Scientist: Which surface of the target does this binder cover?

Colleague: A mostly helical face of a bacterial winged helix DNA-binding domain-containing protein, where hydrophobic side chains lie among polar and charged ones. The binder is a 93-residue minibinder.

Scientist: Here is the target sequence: MTKSEAPAPFAYDGLDRVIHEKARLGVMTSLAGKPKGLGFADLKRLCGLTDGNLSRHLQVLEEAGFVRIDKSFAGKRPVTTCFLTDKGRESFLDYLAILEQVVRDAAAASKRSLSDLSVKPA

And here is the starting binder: SSEEVGKNHLEGLGYLIKRDPEGRSKVRRLLRAAGEVVPAAAEQARDFFEVLTAREIDADKAYAAFERMLAKIPDPPMRSILRIHVAGQDASQ

The predicted pose of the binder on its target:
């Protein structure tokens, strides 16, 4: 089977590496659903991450400007609240636009296999 | 669980595009592309988009609709691409 050489790997080269990481996608989408922010424990639970993993991904996202991390207090207890920034929102939407091309490229390779047999679309 | 992660991711995606007409258009085009290149999935892709953009987002319904769309897509690389990037899941299937 020689079709395994389709250029699927190159379809990932244009994707933002910060967003492309599956765990960071989960963090960004969790925050998109909560415009008033999420605390660390809630975000960890929603994304299925460990403390260390979430901390590392949040640091990367904050350095990229995709997430804002506010540290405040509820009474005397420190509270960390995370928000998706406008830049993060725009970058995620741009990522989805690139993904459309990835889907079309993969599907075009598939369709060439079928369409080259002169079968009409059904 | 992978299913719970997928549901959460789709719910967040739905909320994201609810607030952003450009984002909604991009997701519509992504799902339309899947249906155009895999005609057997076209109806399920439209159904998924409608559930995803419903006035009240239902994560369970959105995930079920997503799975129905994937069931119509026989190409494993395309299924993996969609699981990872639309549902935030592992590509183990």

Colleague: The structures and binding effects we discuss are all predicted by computation, not measured in a laboratory.

Scientist: Would p.Arg19Gln, in the binder's helix 1, strengthen its grip on the target?

Colleague: No, predicted binding stays roughly where it was. Neither arginine nor glutamine keeps a stable contact with the target here, which may be why the exchange matters little. The starting design stays.

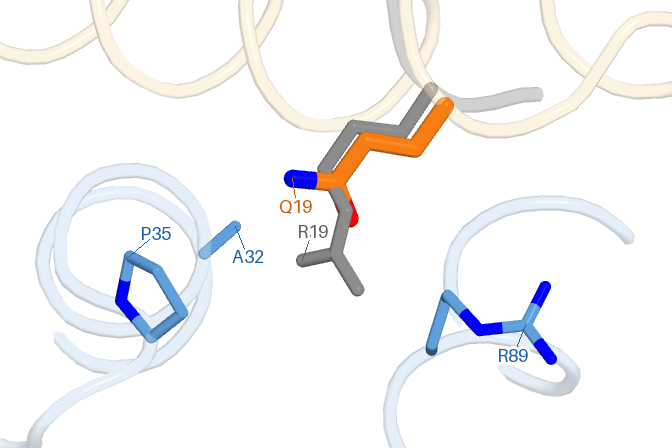
The p.Arg19Gln site, with the old side chain gray, the new one orange, and target Ala32, Pro35 and Arg89 blue. Here and below, any dashes link polar atoms that lie close in one sampled model; the discussion ignores those that don't recur across predictions.

Scientist: Is the p.His9Thr variant likely to gain or lose affinity?

Colleague: Likely to lose a great deal, so histidine stays. Binder His9, in helix 1, rests against target Thr29, whereas the variant cannot be placed with confidence. Threonine branches close to the backbone and may suit this helical site poorly.

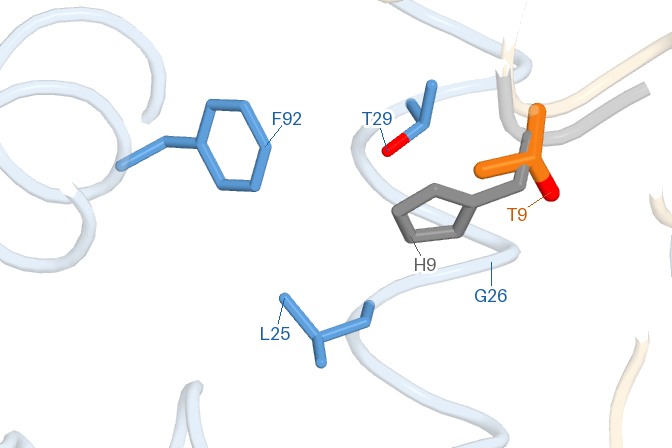
Substitution p.His9Thr beside target Leu25, Gly26, Thr29 and Phe92.

Scientist: Would p.Asn8Tyr make the binder better?

Colleague: Probably not; it looks worse and is set aside. Binder Asn8, in helix 1, hydrogen-bonds to target Ser30 and lies against target Leu46. The variant has no reliable pose, so crowding by the larger ring is only a possible explanation.

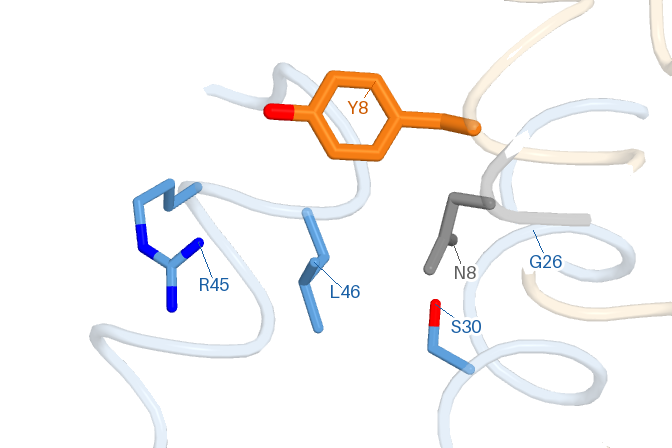
Substitution p.Asn8Tyr with target Gly26, Ser30, Arg45 and Leu46.

Scientist: In which direction does p.Ile81Phe, in helix 5, shift affinity?

Colleague: Upward; predicted affinity rises sharply. Isoleucine contacts only target Val102, while phenylalanine also reaches target Phe10, Leu99 and Val103. The broad ring plausibly fills this hydrophobic patch more completely.

Binder Pro77 and Met78 also come against target Phe10. In exchange, binder Leu30 leaves target Val103, binder Met78 leaves target Ala107, and binder Asp75 loses its hydrogen bond to target Ser110. This becomes the best design so far.

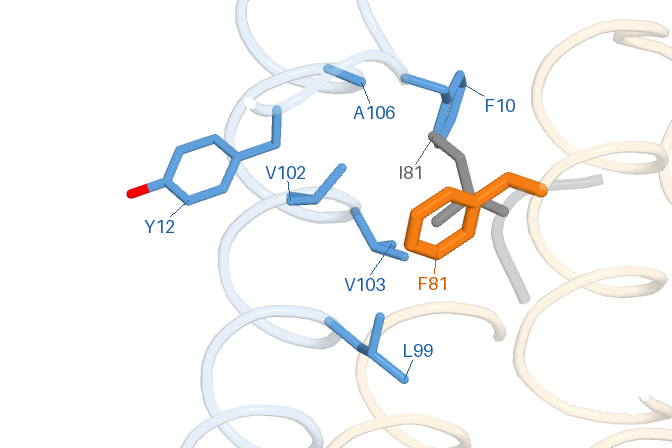
Substitution p.Ile81Phe among target Phe10, Leu99, Val102 and Val103.

Scientist: Starting from that design, would p.Phe81Asn tighten the grip?

Colleague: No, the modelled grip is far weaker. Small, polar asparagine keeps none of the ring's hydrophobic contacts. Binder Pro77 and Met78 lose target Phe10, and binder Arg29 no longer lies against target Glu100. The ring seems to support the packing around it, and Phe81 stays.

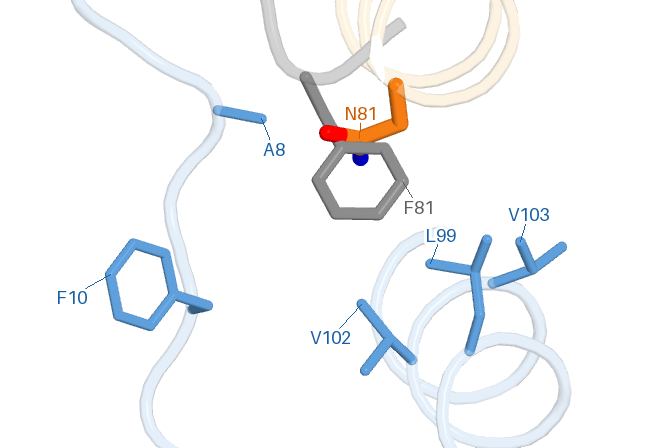
Substitution p.Phe81Asn with target Phe10, Leu99, Val102 and Val103.

Scientist: Should we expect p.Asn8Ala to gain or lose affinity?

Colleague: Likely neither; predicted affinity holds. In the best design so far, binder Asn8 sits against target Leu46, which alanine only grazes. That contact appears to contribute little, and Asn8 is retained.

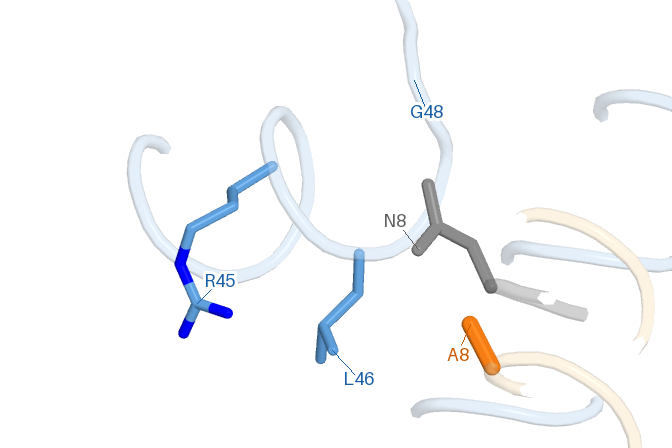
Substitution p.Asn8Ala near target Arg45, Leu46 and Gly48.

Scientist: Would p.Gly12Ala, in helix 1, improve the binder?

Colleague: Probably, yes. Glycine scarcely reaches target Thr29, but alanine's methyl group settles against it. It may fill a small gap, and alanine also generally favors a helix more than glycine does. Ala12 joins Phe81 in the best design so far.

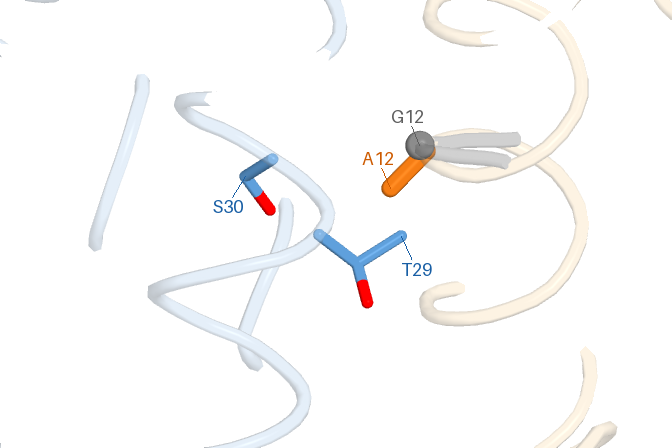
Substitution p.Gly12Ala beside target Thr29 and Ser30.

Scientist: Which way does p.Lys26Arg, in helix 2, move affinity?

Colleague: Neither way; it is predicted to be about unchanged. Both long, positive side chains lie along target Leu93, Leu96 and Ala97. Arginine adds a hydrogen bond to the backbone of target Leu93 without evident benefit, perhaps because it replaces a bond to water. Lys26 stays.

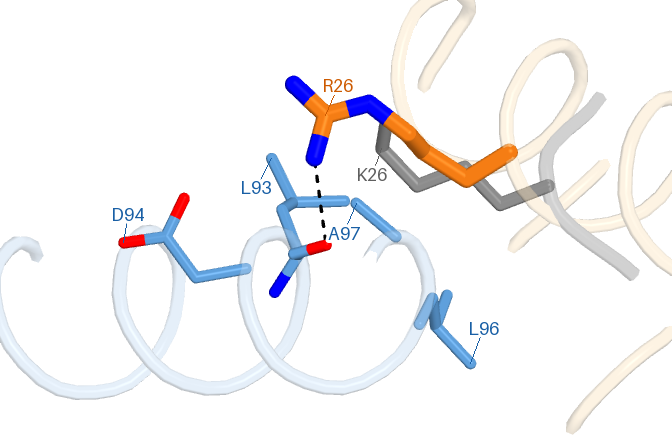
Substitution p.Lys26Arg with target Leu93, Asp94, Leu96 and Ala97.

Scientist: Would p.Leu13His strengthen the binder's hold?

Colleague: No, the predicted hold weakens greatly, so leucine remains. Binder Leu13, in helix 1, only brushes target Thr29 in this design, and the variant's placement is uncertain. So slight a contact does not explain the loss. A polar ring might disturb the hydrophobic packing that positions the helix.

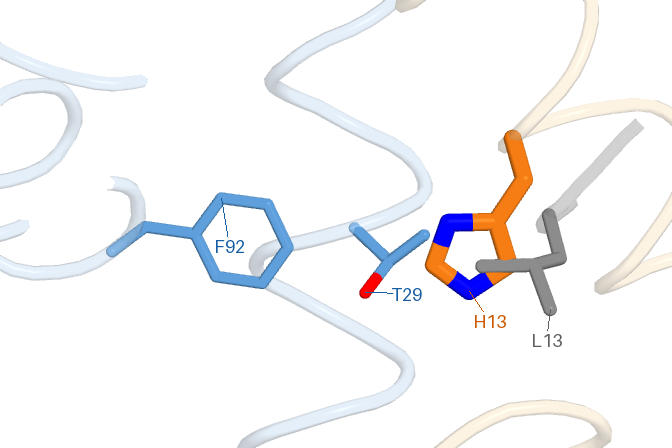
Substitution p.Leu13His near target Thr29 and Phe92.

Scientist: Is p.His85Lys likely to gain or lose affinity?

Colleague: It is predicted to lose heavily. Binder His85, in helix 5, hydrogen-bonds to target Tyr95 and nestles against both that residue and target Leu99. No dependable pose emerges with lysine. A flexible, charged chain probably cannot replace a compact ring that combines packing with a hydrogen bond. His85 is kept.

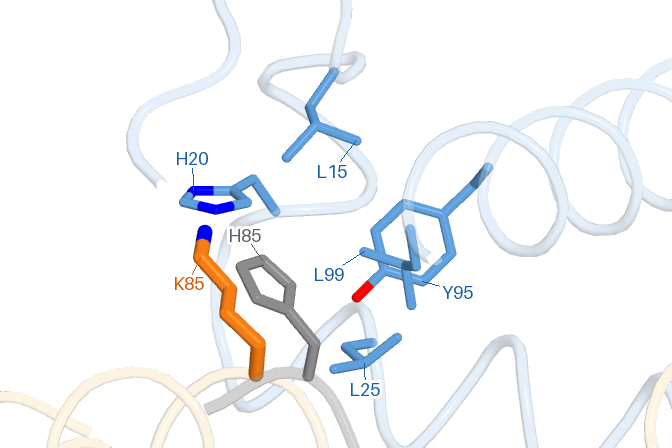
The p.His85Lys variant laid onto the earlier design's pose, with target Leu15, His20, Leu25, Tyr95 and Leu99.

Scientist: Would p.Asn8Leu make a better binder?

Colleague: Probably not; it looks far worse and is dropped. Asparagine contacts target Leu46, but the leucine variant has no trustworthy placement. With alanine tolerated and tyrosine unfavorable in earlier trials, this position seems to resist bulky, hydrophobic groups, even beside a target leucine.

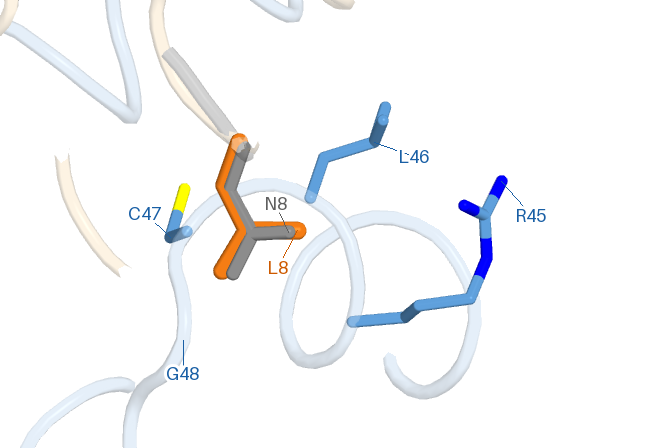
The p.Asn8Leu variant laid onto the earlier design's pose, with target Arg45, Leu46, Cys47 and Gly48.

Scientist: In which direction would p.Arg19Leu shift affinity?

Colleague: Downward; predicted affinity drops steeply. Arginine skims target Gly33 and Pro35, while leucine sits more firmly against Pro35, so the contacts do not account for the drop. Since glutamine is tolerated, the position may prefer a polar side chain. Arg19 stays.

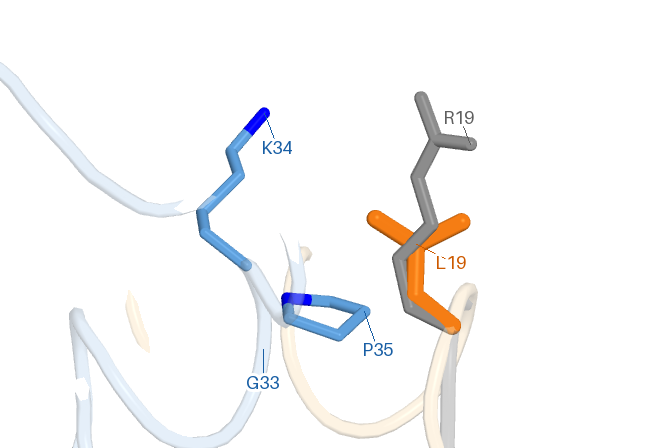
Substitution p.Arg19Leu beside target Gly33, Lys34 and Pro35.

Scientist: Would p.Leu16Phe, in helix 1, strengthen the grip?

Colleague: Yes, it strengthens predicted binding. Leucine meets target Ala32 and Phe92, and phenylalanine keeps both while extending to target Leu93, plausibly burying more hydrophobic surface. Hydrogen bonds to the target backbone also appear, from binder Asn8 to Leu46 and from binder Arg19 to Ala32 and Gly33. Phe16 is carried into the best design so far.

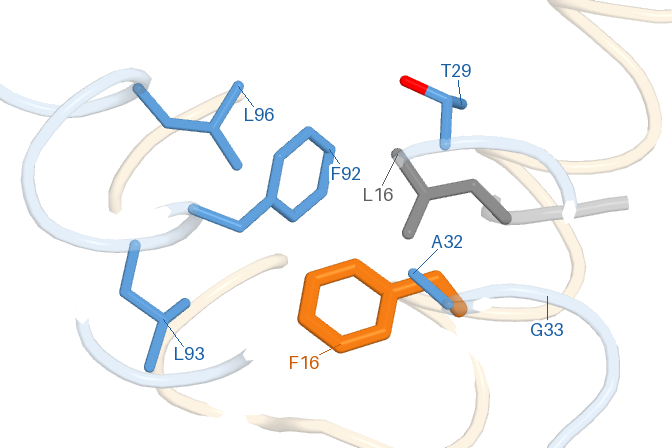
Substitution p.Leu16Phe among target Ala32, Phe92, Leu93 and Leu96.

Scientist: Does p.His9Asn stand to gain or lose affinity?

Colleague: Likely neither; computed affinity holds. Binder His9 now touches target Leu25 and Thr29 and hydrogen-bonds to the latter. Asparagine keeps only the packing against Thr29. The ring therefore seems dispensable, and threonine's poor showing may reflect its shape. His9 remains.

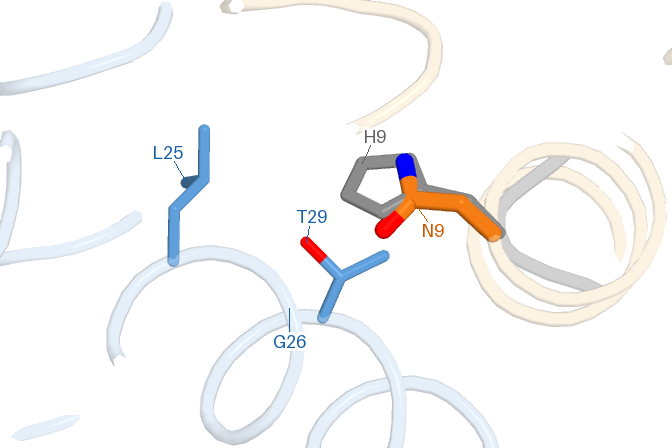
Substitution p.His9Asn with target Leu25, Gly26 and Thr29.

Scientist: Would p.Arg19Lys improve the design?

Colleague: Probably not; it looks unchanged. Lysine gives up arginine's hydrogen bonds to the backbone of target Ala32 and Gly33, and most of its contact with target Pro35. A long, polar side chain seems to matter more than those particular bonds. Arg19 is retained.

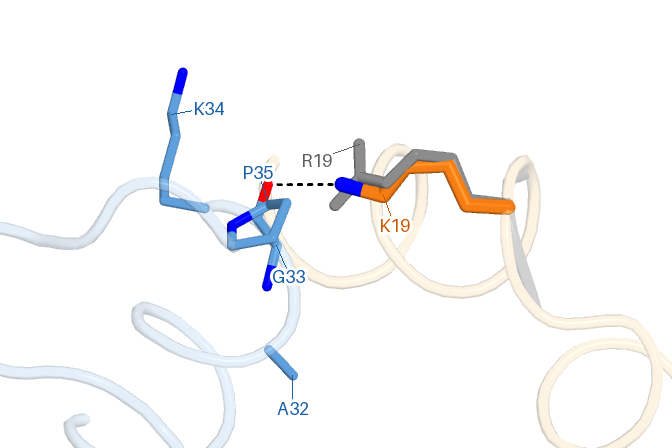
Substitution p.Arg19Lys near target Ala32, Gly33, Lys34 and Pro35.

Scientist: Which way would p.Tyr15Glu, in helix 1, shift affinity?

Colleague: Neither way; expected affinity is about the same. Tyrosine lies over target Gly33 and Lys34, and glutamate keeps only the Gly33 contact. Despite their opposite charges, it forms no modelled salt bridge with target Lys34. The ring appears to add little, and Tyr15 stays.

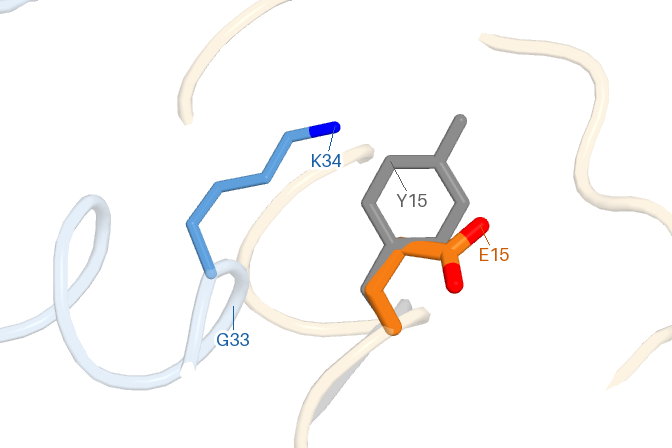
Substitution p.Tyr15Glu beside target Gly33 and Lys34.

Scientist: Which design ranks best overall?

Colleague: The p.Gly12Ala/p.Leu16Phe/p.Ile81Phe variant, which ranks far above the start and has a confidently predicted interface. Its sequence is: SSEEVGKNHLEALGYFIKRDPEGRSKVRRLLRAAGEVVPAAAEQARDFFEVLTAREIDADKAYAAFERMLAKIPDPPMRSFLRIHVAGQDASQ

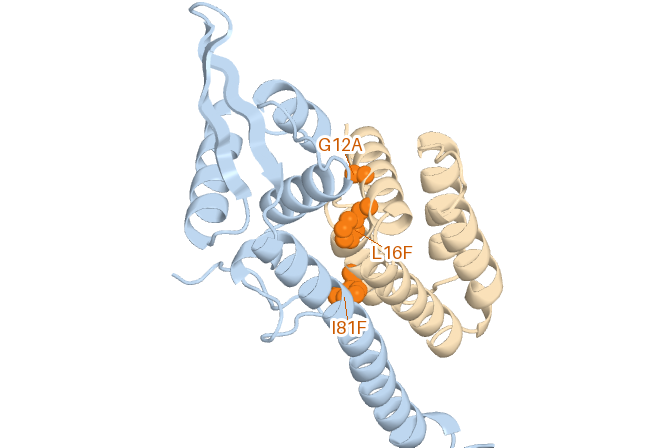
The whole final complex, with the target pale blue, the binder pale orange and the p.Gly12Ala/p.Leu16Phe/p.Ile81Phe side chains as orange spheres.

Scientist: So what does this target want from a binder?

Colleague: The predictions favor aromatic rings on its hydrophobic patches: binder Phe81 against target Phe10, Leu99, Val102 and Val103, and binder Phe16 against target Ala32, Phe92 and Leu93. They also favor alanine at binder position 12 against target Thr29, histidine at 85 against target Tyr95, and leucine at 13.

Modelled salt bridges join binder Asp20 and Glu22 to target Arg89, binder Arg29 to target Glu100, binder Glu36 to target Arg104, and binder Asp90 to target Lys22, though no trial tests their worth.

Elsewhere on the binder, the predictions accept asparagine or alanine at 8, histidine or asparagine at 9, tyrosine or glutamate at 15, a long polar side chain at 19, and lysine or arginine at 26. They disfavor tyrosine or leucine at 8, threonine at 9, histidine at 13, leucine at 19, asparagine at 81 and lysine at 85.